# A minibinder for an Emticicia lipocalin-like protein

The starting design is a helical minibinder of 93 residues, set against strands and loops of a lipocalin-like domain-containing protein from Emticicia. All structures and effects on binding here come from computational prediction, not measurement.

Target sequence: MKNTVLLLVLLSALACKKPGEYVEPDWNKMFPIESRTFSLRFPTQDWKLVNQQGTDSYVGYFERGADKIYFDYGWYNGTINKDSNPKPLYYEETKIDGHKALIAKQPDGNDILLRAIIYQDSMTSTALSILNPSNEQEIISIFKTHRFK

Starting binder sequence: MRSVREVRRLMVREFKGGFFPVKPPMLVGFHEIVSQLDKLSVEELKRRVEEFFEGVVEYLERKYAKPQPEAYEEYLRQAERRKEEILRLLDEL

Predicted structure:
């Protein structure tokens, strides 16, 4: 009986010590990288931009080690359906720099896909995606720094 | 008859339609075909489209068939439907 009470207190203390909350860096402490049509800001300086060649869209990726944020700026990037199959594990409708944006995390085979679509207008958007990010909250913070040029 | 520019636009729209997450390597491979619309015969373009979608089907099986079998079946149907529409668009050049 006394051991049961002590165990419950210990479990409560362990629960209180759980998860480190991701603290978003201040905007002024993030490092901008400019693409041809938009910018992102990164919490560290070890990210780099790699442009690729598309036909009717601008594509490429930002990378840091195993983390690669792919982008597609152009037409026909579609939408993110909150009721899709597989259903998103996380779904957010928001505004980024005054533009409508959708952010979602979803199962993708044995992977986790984290992506955003930021609409410039009815035809043009920036689509961002990453598989198995090392830190999901950090990546979402990076997505939310998006600015059209 | 449609211009090369219009057929390109419709093919890209059809391919990028959001039925499964289109992956960047697929985008690069598809754009390689689209960049040749004014340089290759319709017969050769169709052969390249068929070959490209054989790769898509292999990828869908590898990625989704076991962990997400319902999604896999839907993605497979969508891939076949998009391939057929893209082949049809090539006949409009």
């Amino acid at each position: 009986m006394k051991n049961t009470v002590l165990l419950l207190v210990l479990l409560s203390a362990l629960a209180c010590k759980k998860p480190g909350e991701y603290v978003e860096p201040d905007w002024n402490k993030m490092f901008p990288i400019e693409s041809r049509t938009f910018s992102l800001r990164f919490p560290t300086q070890d990210w780099k931009l790699v442009n690729q060649q598309g036909t009717d869209s601008y594509v490429g990726y930002f990378e840091r080690g195993a983390d690669k944020i792919y982008f597609d700026y152009g037409w026909y990037n579609g939408t993110i359906n909150k009721d899709s199959n597989p259903k998103p594990l996380y779904y957010e409708e928001t505004k980024i720099d005054g533009h409508k944006a959708l952010i979602a995390k979803q199962p993708d085979g044995n992977d986790i896909l984290l992506r955003a679509i930021i609409y410039q207008d009815s035809m043009t958007s920036t689509a961002l995606s990453i598989l198995n990010p090392s830190n999901e909250q950090e990546i979402i913070s990076i997505f939310k720094t998006h600015r059209f040029k | 008859m449609r211009s090369v520019r219009e057929v390109r636009r419709l093919m890209v729209r059809e391919f990028k339609g959001g039925f499964f997450p289109v992956k960047p390597p697929m985008l690069v491979g598809f754009h390689e075909i689209v960049s040749q619309l004014d340089k290759l015969s319709v017969e050769e373009l169709k052969r390249r489209v068929e070959e490209f979608f054989e790769g898509v089907v292999e990828y869908l099986e590898r990625k989704y068939a076991k962990p997400q079998p319902e999604a896999y079946e839907e993605y497979l149907r969508q891939a076949e439907r998009r391939k057929e529409e893209i082949l049809r668009l090539l006949d409009e050049l």

On binder helix 1, Arg8 forms a salt bridge with target Asp56, Arg9 and Arg13 lie against target Tyr76, and Lys16 pairs with target Asp72. Helix 2 places Pro24 on target Tyr70 and His31 on target Thr55. Binder Lys23, Lys63, Tyr64, Pro67 and Gln68 gather around the target's acidic turn, which runs from Asp108 to Asp111.

## Arg8His/Arg9Leu/Pro67His

Binder Arg8 pairs with target Asp56, Arg9 lies along target Trp75 and Tyr76, and Pro67 rests on target Gly109 and Asn110. Compared with the starting design, these changes are predicted to reduce affinity.

His8 trades the salt bridge for a hydrogen bond, Leu9 only grazes target Tyr76, and His67 keeps only target Asn110. Any of these thinner contacts could account for the loss.

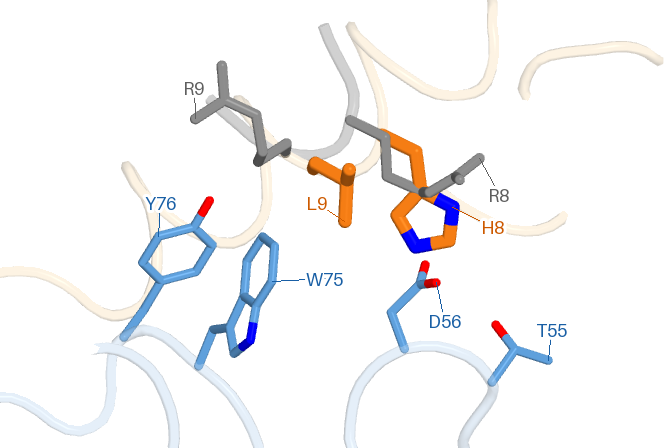
Arg9Leu and Arg8His near target Thr55, Asp56, Trp75 and Tyr76, with old side chains gray, new ones orange and target residues blue. Dashes in these pictures mark polar contacts in a single prediction; the text follows the consensus of the predictions, so the two can differ.

## His31Asp/Pro67Leu/Gln68Asn

Binder His31 hydrogen-bonds to target Thr55, while loop residues Pro67 and Gln68 flank target Gly109. The predicted effect on binding is strongly detrimental.

The variant cannot be placed reliably on the target. Repulsion between binder Asp31 and target Asp56 is one possible cause, and a disturbed binder loop is another.

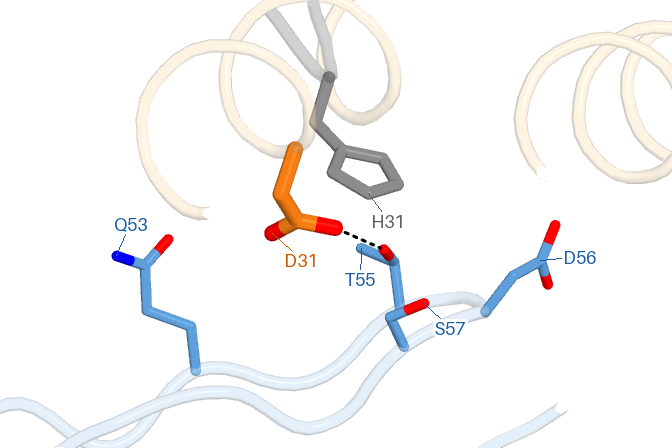
His31Asp with target Gln53, Thr55, Asp56 and Ser57.

## Lys16His/Pro21Asn

Binder Lys16 pairs with target Asp72 and hydrogen-bonds to target Asn77 and the Trp75 backbone. Loop residue Pro21 brushes target Asp108 and Leu113. One would expect this variant to bind much more weakly than the running best.

His16 retains only packing against target Tyr76, and binder His31 loses target Thr55. Histidine, shorter and mostly uncharged, probably cannot replace lysine in this polar site.

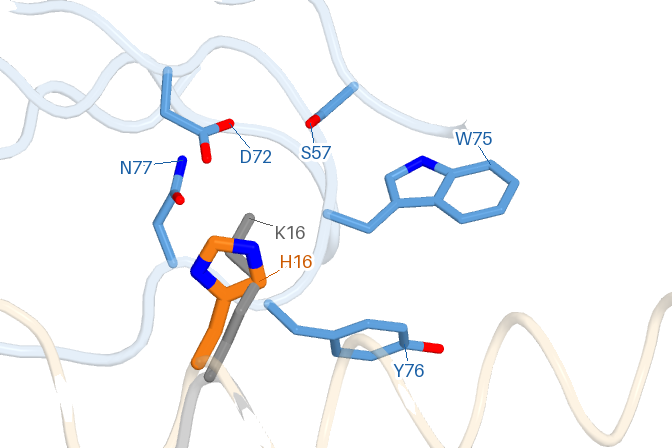
Lys16His with target Ser57, Asp72, Trp75, Tyr76 and Asn77.

## Lys63Arg/Gln68Tyr/Tyr75Phe

Binder Lys63, on helix 3, bridges target Asp108 and Asp111. Gln68 hydrogen-bonds to the target's Gly109 backbone, and Tyr75, on helix 4, skims target Asn85 and Pro86. The sequence containing these changes is predicted to bind more loosely.

Arg63 keeps the salt bridges, but both it and Tyr68 lack the earlier hydrogen bonds to target backbone. Binder His31 also loses target Thr55. These losses may outweigh contacts gained elsewhere.

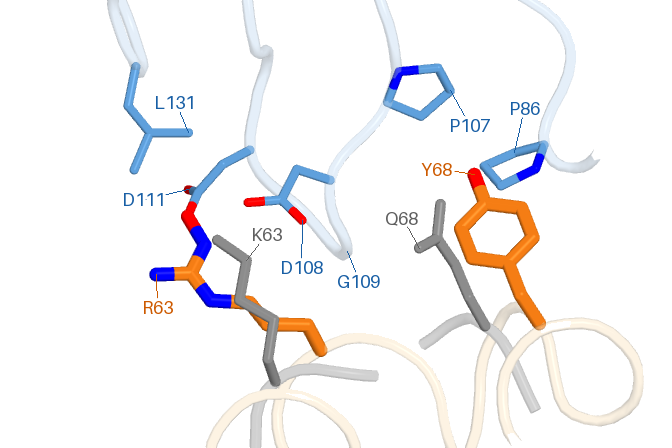
Lys63Arg and Gln68Tyr with target Pro86, Pro107, Asp108, Gly109 and Asp111.

## Leu27Phe/Pro67Lys/Tyr75Lys

Binder Pro67 sits on target Gly109 and Asn110, while Leu27 just reaches target Asp72 and Tyr75 is at the interface's edge. The changes are predicted to reduce affinity sharply.

No dependable binding mode emerges, so contacts cannot explain the result. Losing proline's rigidity may loosen the loop.

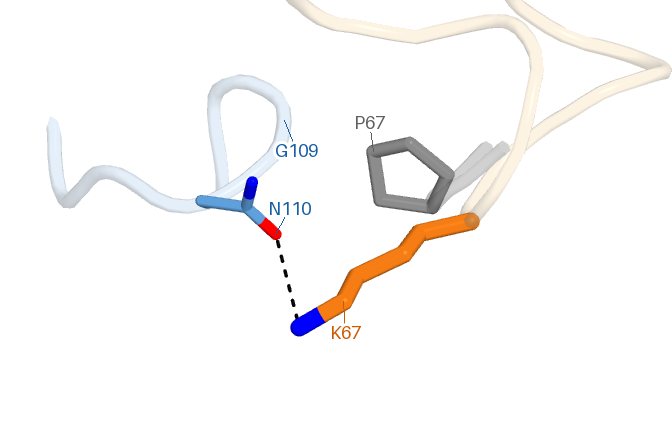
Pro67Lys with target Gly109 and Asn110.

## Pro24Val/Lys63Arg/Glu70Tyr

Binder Pro24 rests on target Tyr70, Lys63 bridges target Asp108 and Asp111, and Glu70, on helix 4, grazes target Asn85. The computed effect on binding is favorable, and this variant becomes the running best.

Val24 stays on target Tyr70. Arg63 keeps the salt bridges and backbone hydrogen bond and reaches target Leu131, while the binder's new Tyr70 makes no lasting contact. Binder Pro21, Val22 and Pro25 gain packing, although Lys23 loses its salt bridge. A closer fit around position 24 may contribute, since Lys63Arg also appears in an earlier, unfavorable combination.

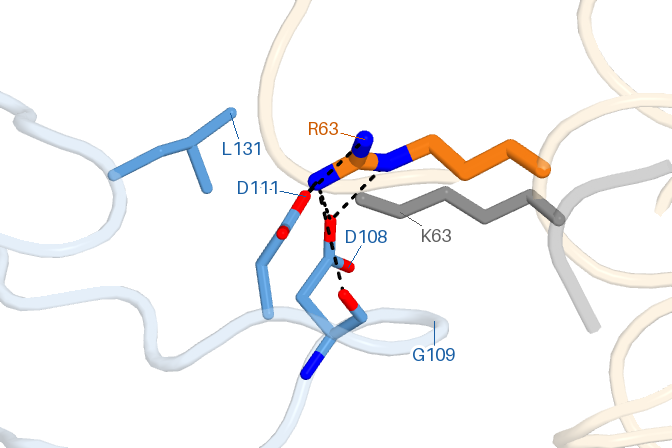
Lys63Arg with target Asp108, Gly109, Asp111 and Leu131.

## Pro25Leu/His31Gly/Arg63Asn

In the running best, Pro25 touches target Tyr70, His31 contacts target Gly54, Thr55 and Ser57, and Arg63 holds the acidic turn. One would expect this variant to bind far more weakly.

The binder shifts, Leu25 and Gly31 make no steady contact, and Asn63 only skims the turn. Losing both the positive charge and the helix 2 contacts probably removes support at separate sites.

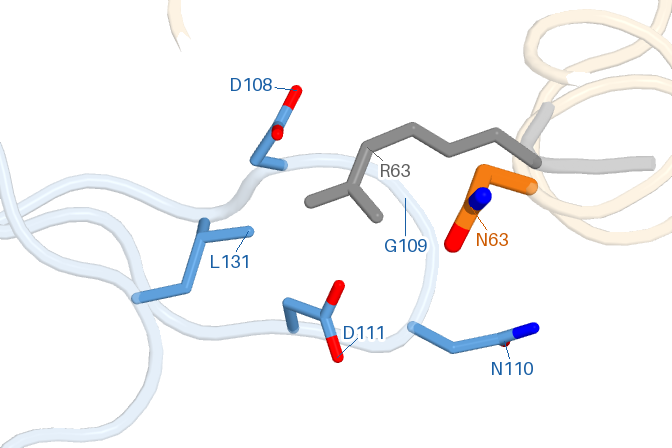
Arg63Asn with target Asp108, Gly109, Asn110, Asp111 and Leu131.

## Val22Met/His31Asn

Binder Val22, in a loop, touches target Leu113, and His31 lies against target Gly54 and Ser57 while bonding to the Thr55 backbone. The sequence containing these changes is predicted to bind more tightly and becomes the running best.

Met22 settles against target Tyr70 and Leu131, a hydrophobic surface that seems to suit its longer, flexible side chain. Asn31 hydrogen-bonds to target Gln53 and the Ser57 backbone. Binder Leu27 gains target Val59, while Pro21 loses its packing. Either change could supply the gain.

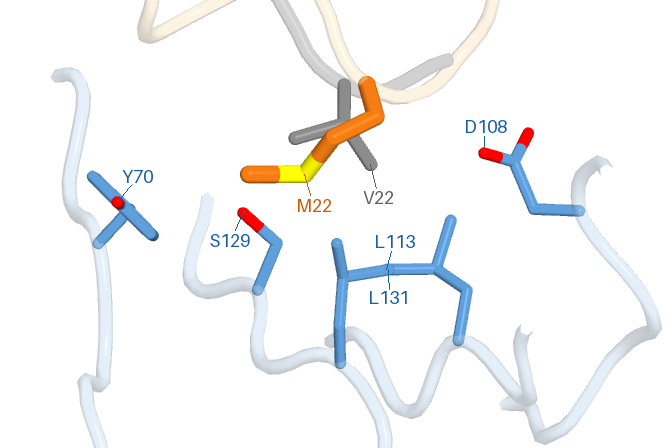
Val22Met with target Tyr70, Leu113, Ser129 and Leu131.

## Arg9Lys/Gly17Asn/Tyr64Phe

Binder Arg9 lies along target Trp75 and Tyr76, Gly17 brushes that tyrosine, and Tyr64 hydrogen-bonds to target Asp108. Compared with the running best, the changes are predicted to reduce affinity greatly.

Lys9 keeps only target Trp75, and Asn17 has no stable partner. Phe64 still packs against the turn but lacks the hydroxyl for the hydrogen bond. Even conservative changes may remove useful contacts, and replacing glycine could also strain the loop.

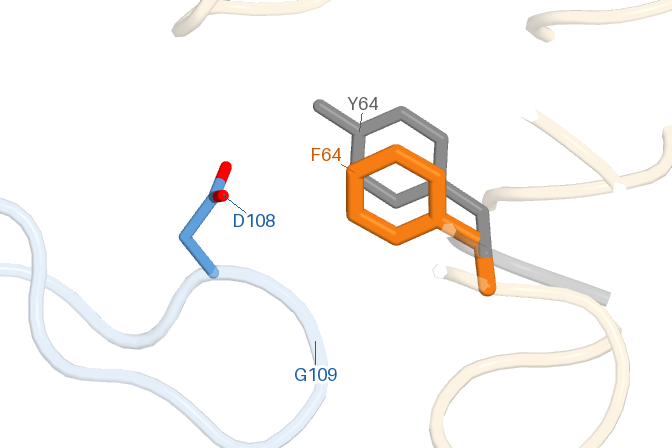
Tyr64Phe with target Asp108 and Gly109.

## Arg9Lys/Asn31Met/Arg63Asp

Binder Arg9 covers target Trp75 and Tyr76, Asn31 bonds to target Gln53 and Ser57, and Arg63 pairs with target Asp108 and Asp111. The modelled effect on binding is severely detrimental.

The binder's placement becomes uncertain. Asp63 would face like charges and Met31 cannot reproduce the amide's hydrogen bonds, so both are plausible causes.

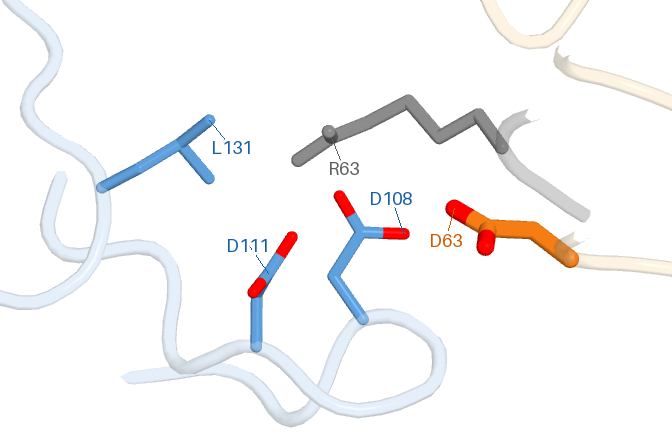
Arg63Asp with target Asp108, Asp111 and Leu131.

## Val12Glu/Arg63Val/Tyr64Phe

Binder Val12, on helix 1, touches target Tyr76, while Arg63 and Tyr64 both bond to target Asp108. One would expect much weaker binding than with the running best.

No reliable complex is predicted. Val63 and Phe64 lack the polar groups that hold the acidic turn, and Glu12 may bring unwelcome negative charge near target Asp56.

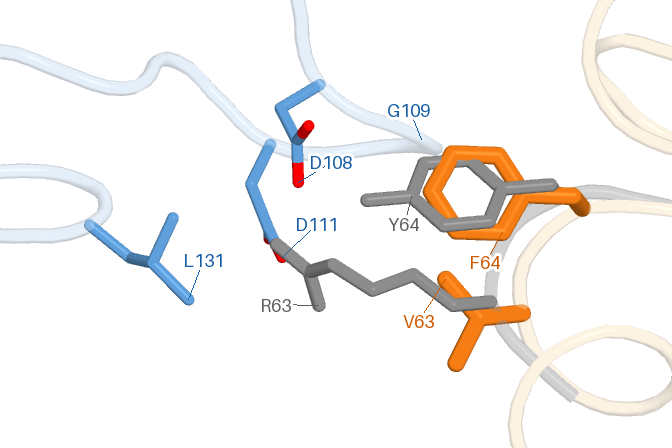
Arg63Val and Tyr64Phe laid onto the earlier design's pose, with target Asp108, Gly109, Asp111 and Leu131.

## Val12Tyr/Gly17Asp/Leu27Met

Binder Val12 rests on target Tyr76, Gly17 just reaches the same ring, and Leu27 contacts target Val59 and Asp72. The sequence containing these changes is predicted to bind more tightly and is carried forward as the running best.

Tyr12 spreads across target Asp56, Ser57, Trp75 and Tyr76. Asp17 remains peripheral, and Met27 keeps only target Val59. The ring's broader coverage is the likeliest benefit, although no variant isolates it.

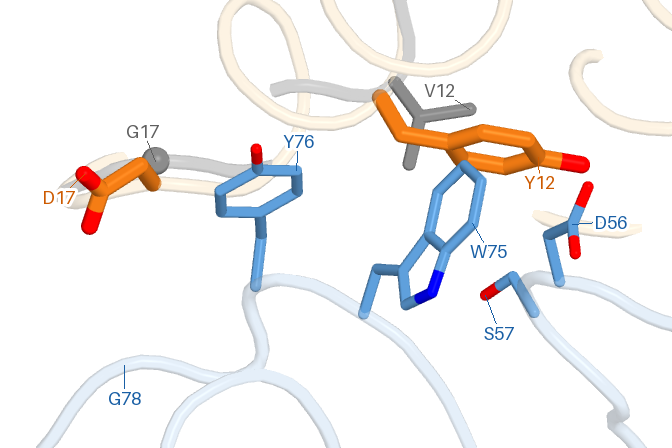
Val12Tyr and Gly17Asp with target Asp56, Ser57, Trp75, Tyr76 and Gly78.

## Lys16Ser/Met27Leu/Arg63Leu

Binder Lys16 pairs with target Asp72, Met27 touches target Val59, and Arg63 bridges target Asp108 and Asp111. The changes are predicted to reduce affinity steeply.

The variant has no well-defined position on the target. Leu27 is present in earlier running bests, so the loss of both positive charges is the more likely cause.

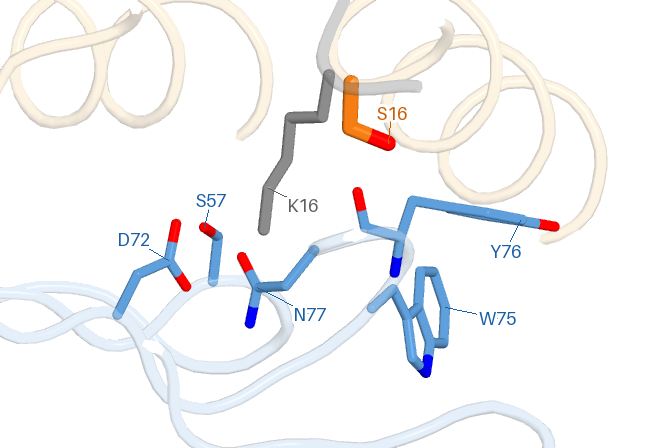
Lys16Ser laid onto the earlier design's pose, with target Ser57, Asp72, Trp75, Tyr76 and Asn77.

## Arg9Tyr/Asn31Ser/Pro67Ala

Binder Arg9 packs against and hydrogen-bonds to target Tyr76, Asn31 links target Gln53 and Ser57, and Pro67 rests on the acidic turn. The computed effect on binding is strongly detrimental.

The modelled complex is too uncertain to reveal a cause. Serine may be too short to span asparagine's partners, but the other changes also alter established contact positions.

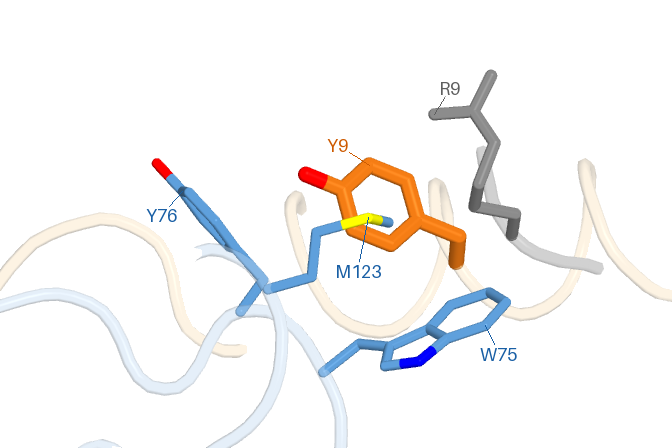
Arg9Tyr with target Trp75, Tyr76 and Met123.

## Arg13Gln/Glu32Lys/Tyr64Asp

Binder Arg13 lies against target Tyr76, Glu32 grazes target Gln53, and Tyr64 contacts target Asp108 and Gly109. One would expect this variant to bind far more weakly than the running best.

No trustworthy arrangement emerges. Asp64 would replace a hydrogen-bond donor with a negative charge beside target Asp108, which probably contributes.

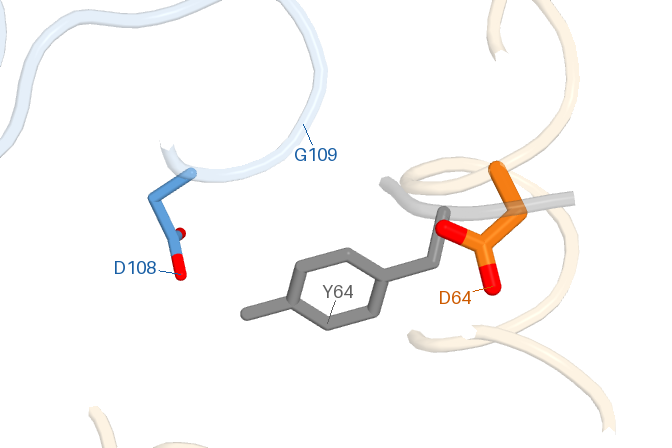
Tyr64Asp laid onto the earlier design's pose, with target Asp108 and Gly109.

## Tyr12Phe/Arg63Lys

Binder Tyr12 covers target Asp56, Ser57, Trp75 and Tyr76, and Arg63 bridges the aspartates of the target's turn. The sequence containing these changes is predicted to bind about as tightly, and the running best stays as it is.

Phe12 covers the same residues, and Lys63 keeps the salt bridges and backbone hydrogen bond. This suggests that the ring at position 12 and the charge at 63 matter more than the exact residues.

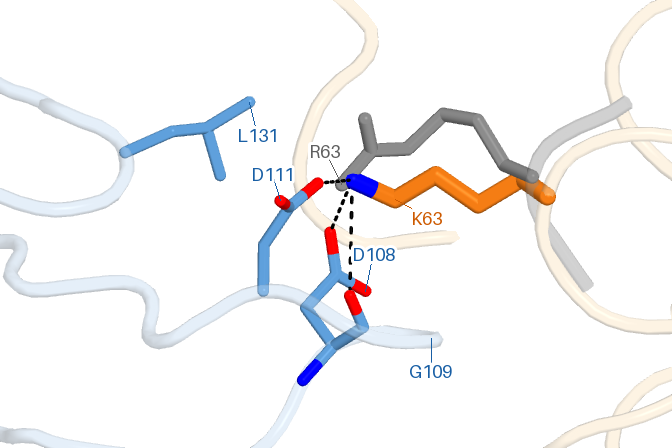
Arg63Lys with target Asp108, Gly109, Asp111 and Leu131.

## Arg9Met/Pro25Val/Arg63Tyr

Binder Arg9 lies along target Trp75 and Tyr76, Pro25 now only brushes target Tyr70, and Arg63 holds the acidic turn. Compared with the running best, the changes are predicted to reduce affinity greatly.

The binder shifts, Tyr63 scarcely reaches the turn, and Met9 keeps only target Trp75. Val25 packs against target Tyr70, but binder Met22 loses that ring, and Tyr12 leaves target Trp75 and Tyr76. Removing the arginines may let the whole interface slip.

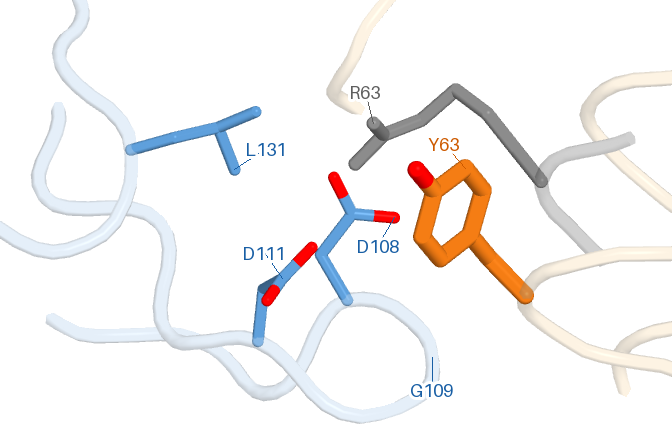
Arg63Tyr with target Asp108, Gly109, Asp111 and Leu131.

## The final design

The overall best carries Val12Tyr/Gly17Asp/Val22Met/Pro24Val/Leu27Met/His31Asn/Lys63Arg/Glu70Tyr. It is predicted to bind far more tightly than the starting design, and its interface is modelled with confidence.

Final binder sequence: MRSVREVRRLMYREFKDGFFPMKVPMMVGFNEIVSQLDKLSVEELKRRVEEFFEGVVEYLERRYAKPQPYAYEEYLRQAERRKEEILRLLDEL

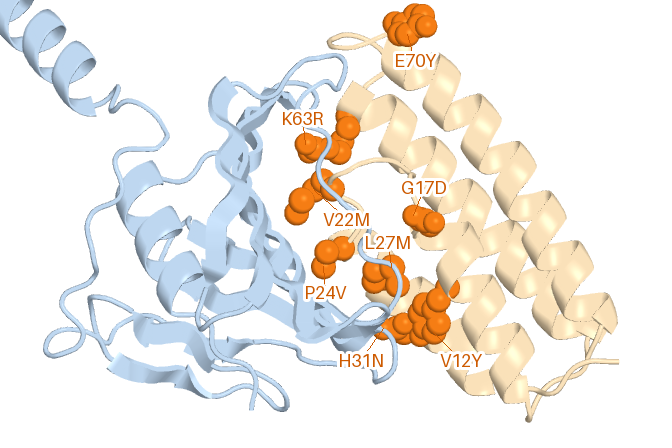
The final complex, with the target pale blue, the binder pale orange and side chains that differ from the start as orange spheres.

## What this target wants from a binder

Every variant combines changes, so preferences at single positions are inferences. The predictions favor positive side chains facing the target's aspartates: arginine at binder position 8 for Asp56, lysine at 16 for Asp72, and arginine or lysine at 63 for Asp108 and Asp111. Binder Tyr64, Pro67 and Gln68 complete the hold on the acidic turn.

Against target Trp75 and Tyr76, they favor binder Arg9 and an aromatic ring at 12, with Arg13 alongside. Hydrophobic side chains at binder positions 22, 24 and 27 suit the target patch formed by Val59, Tyr70 and Leu131. Asparagine at 31 supplies hydrogen bonds to target Gln53 and Ser57.

The predictions disfavor variants that remove the positive charge at binder position 16 or 63, replace Arg9, Tyr64, Pro67 or Gln68, or put an acidic side chain at 12, 31, 63 or 64, close to the target's own negative charges.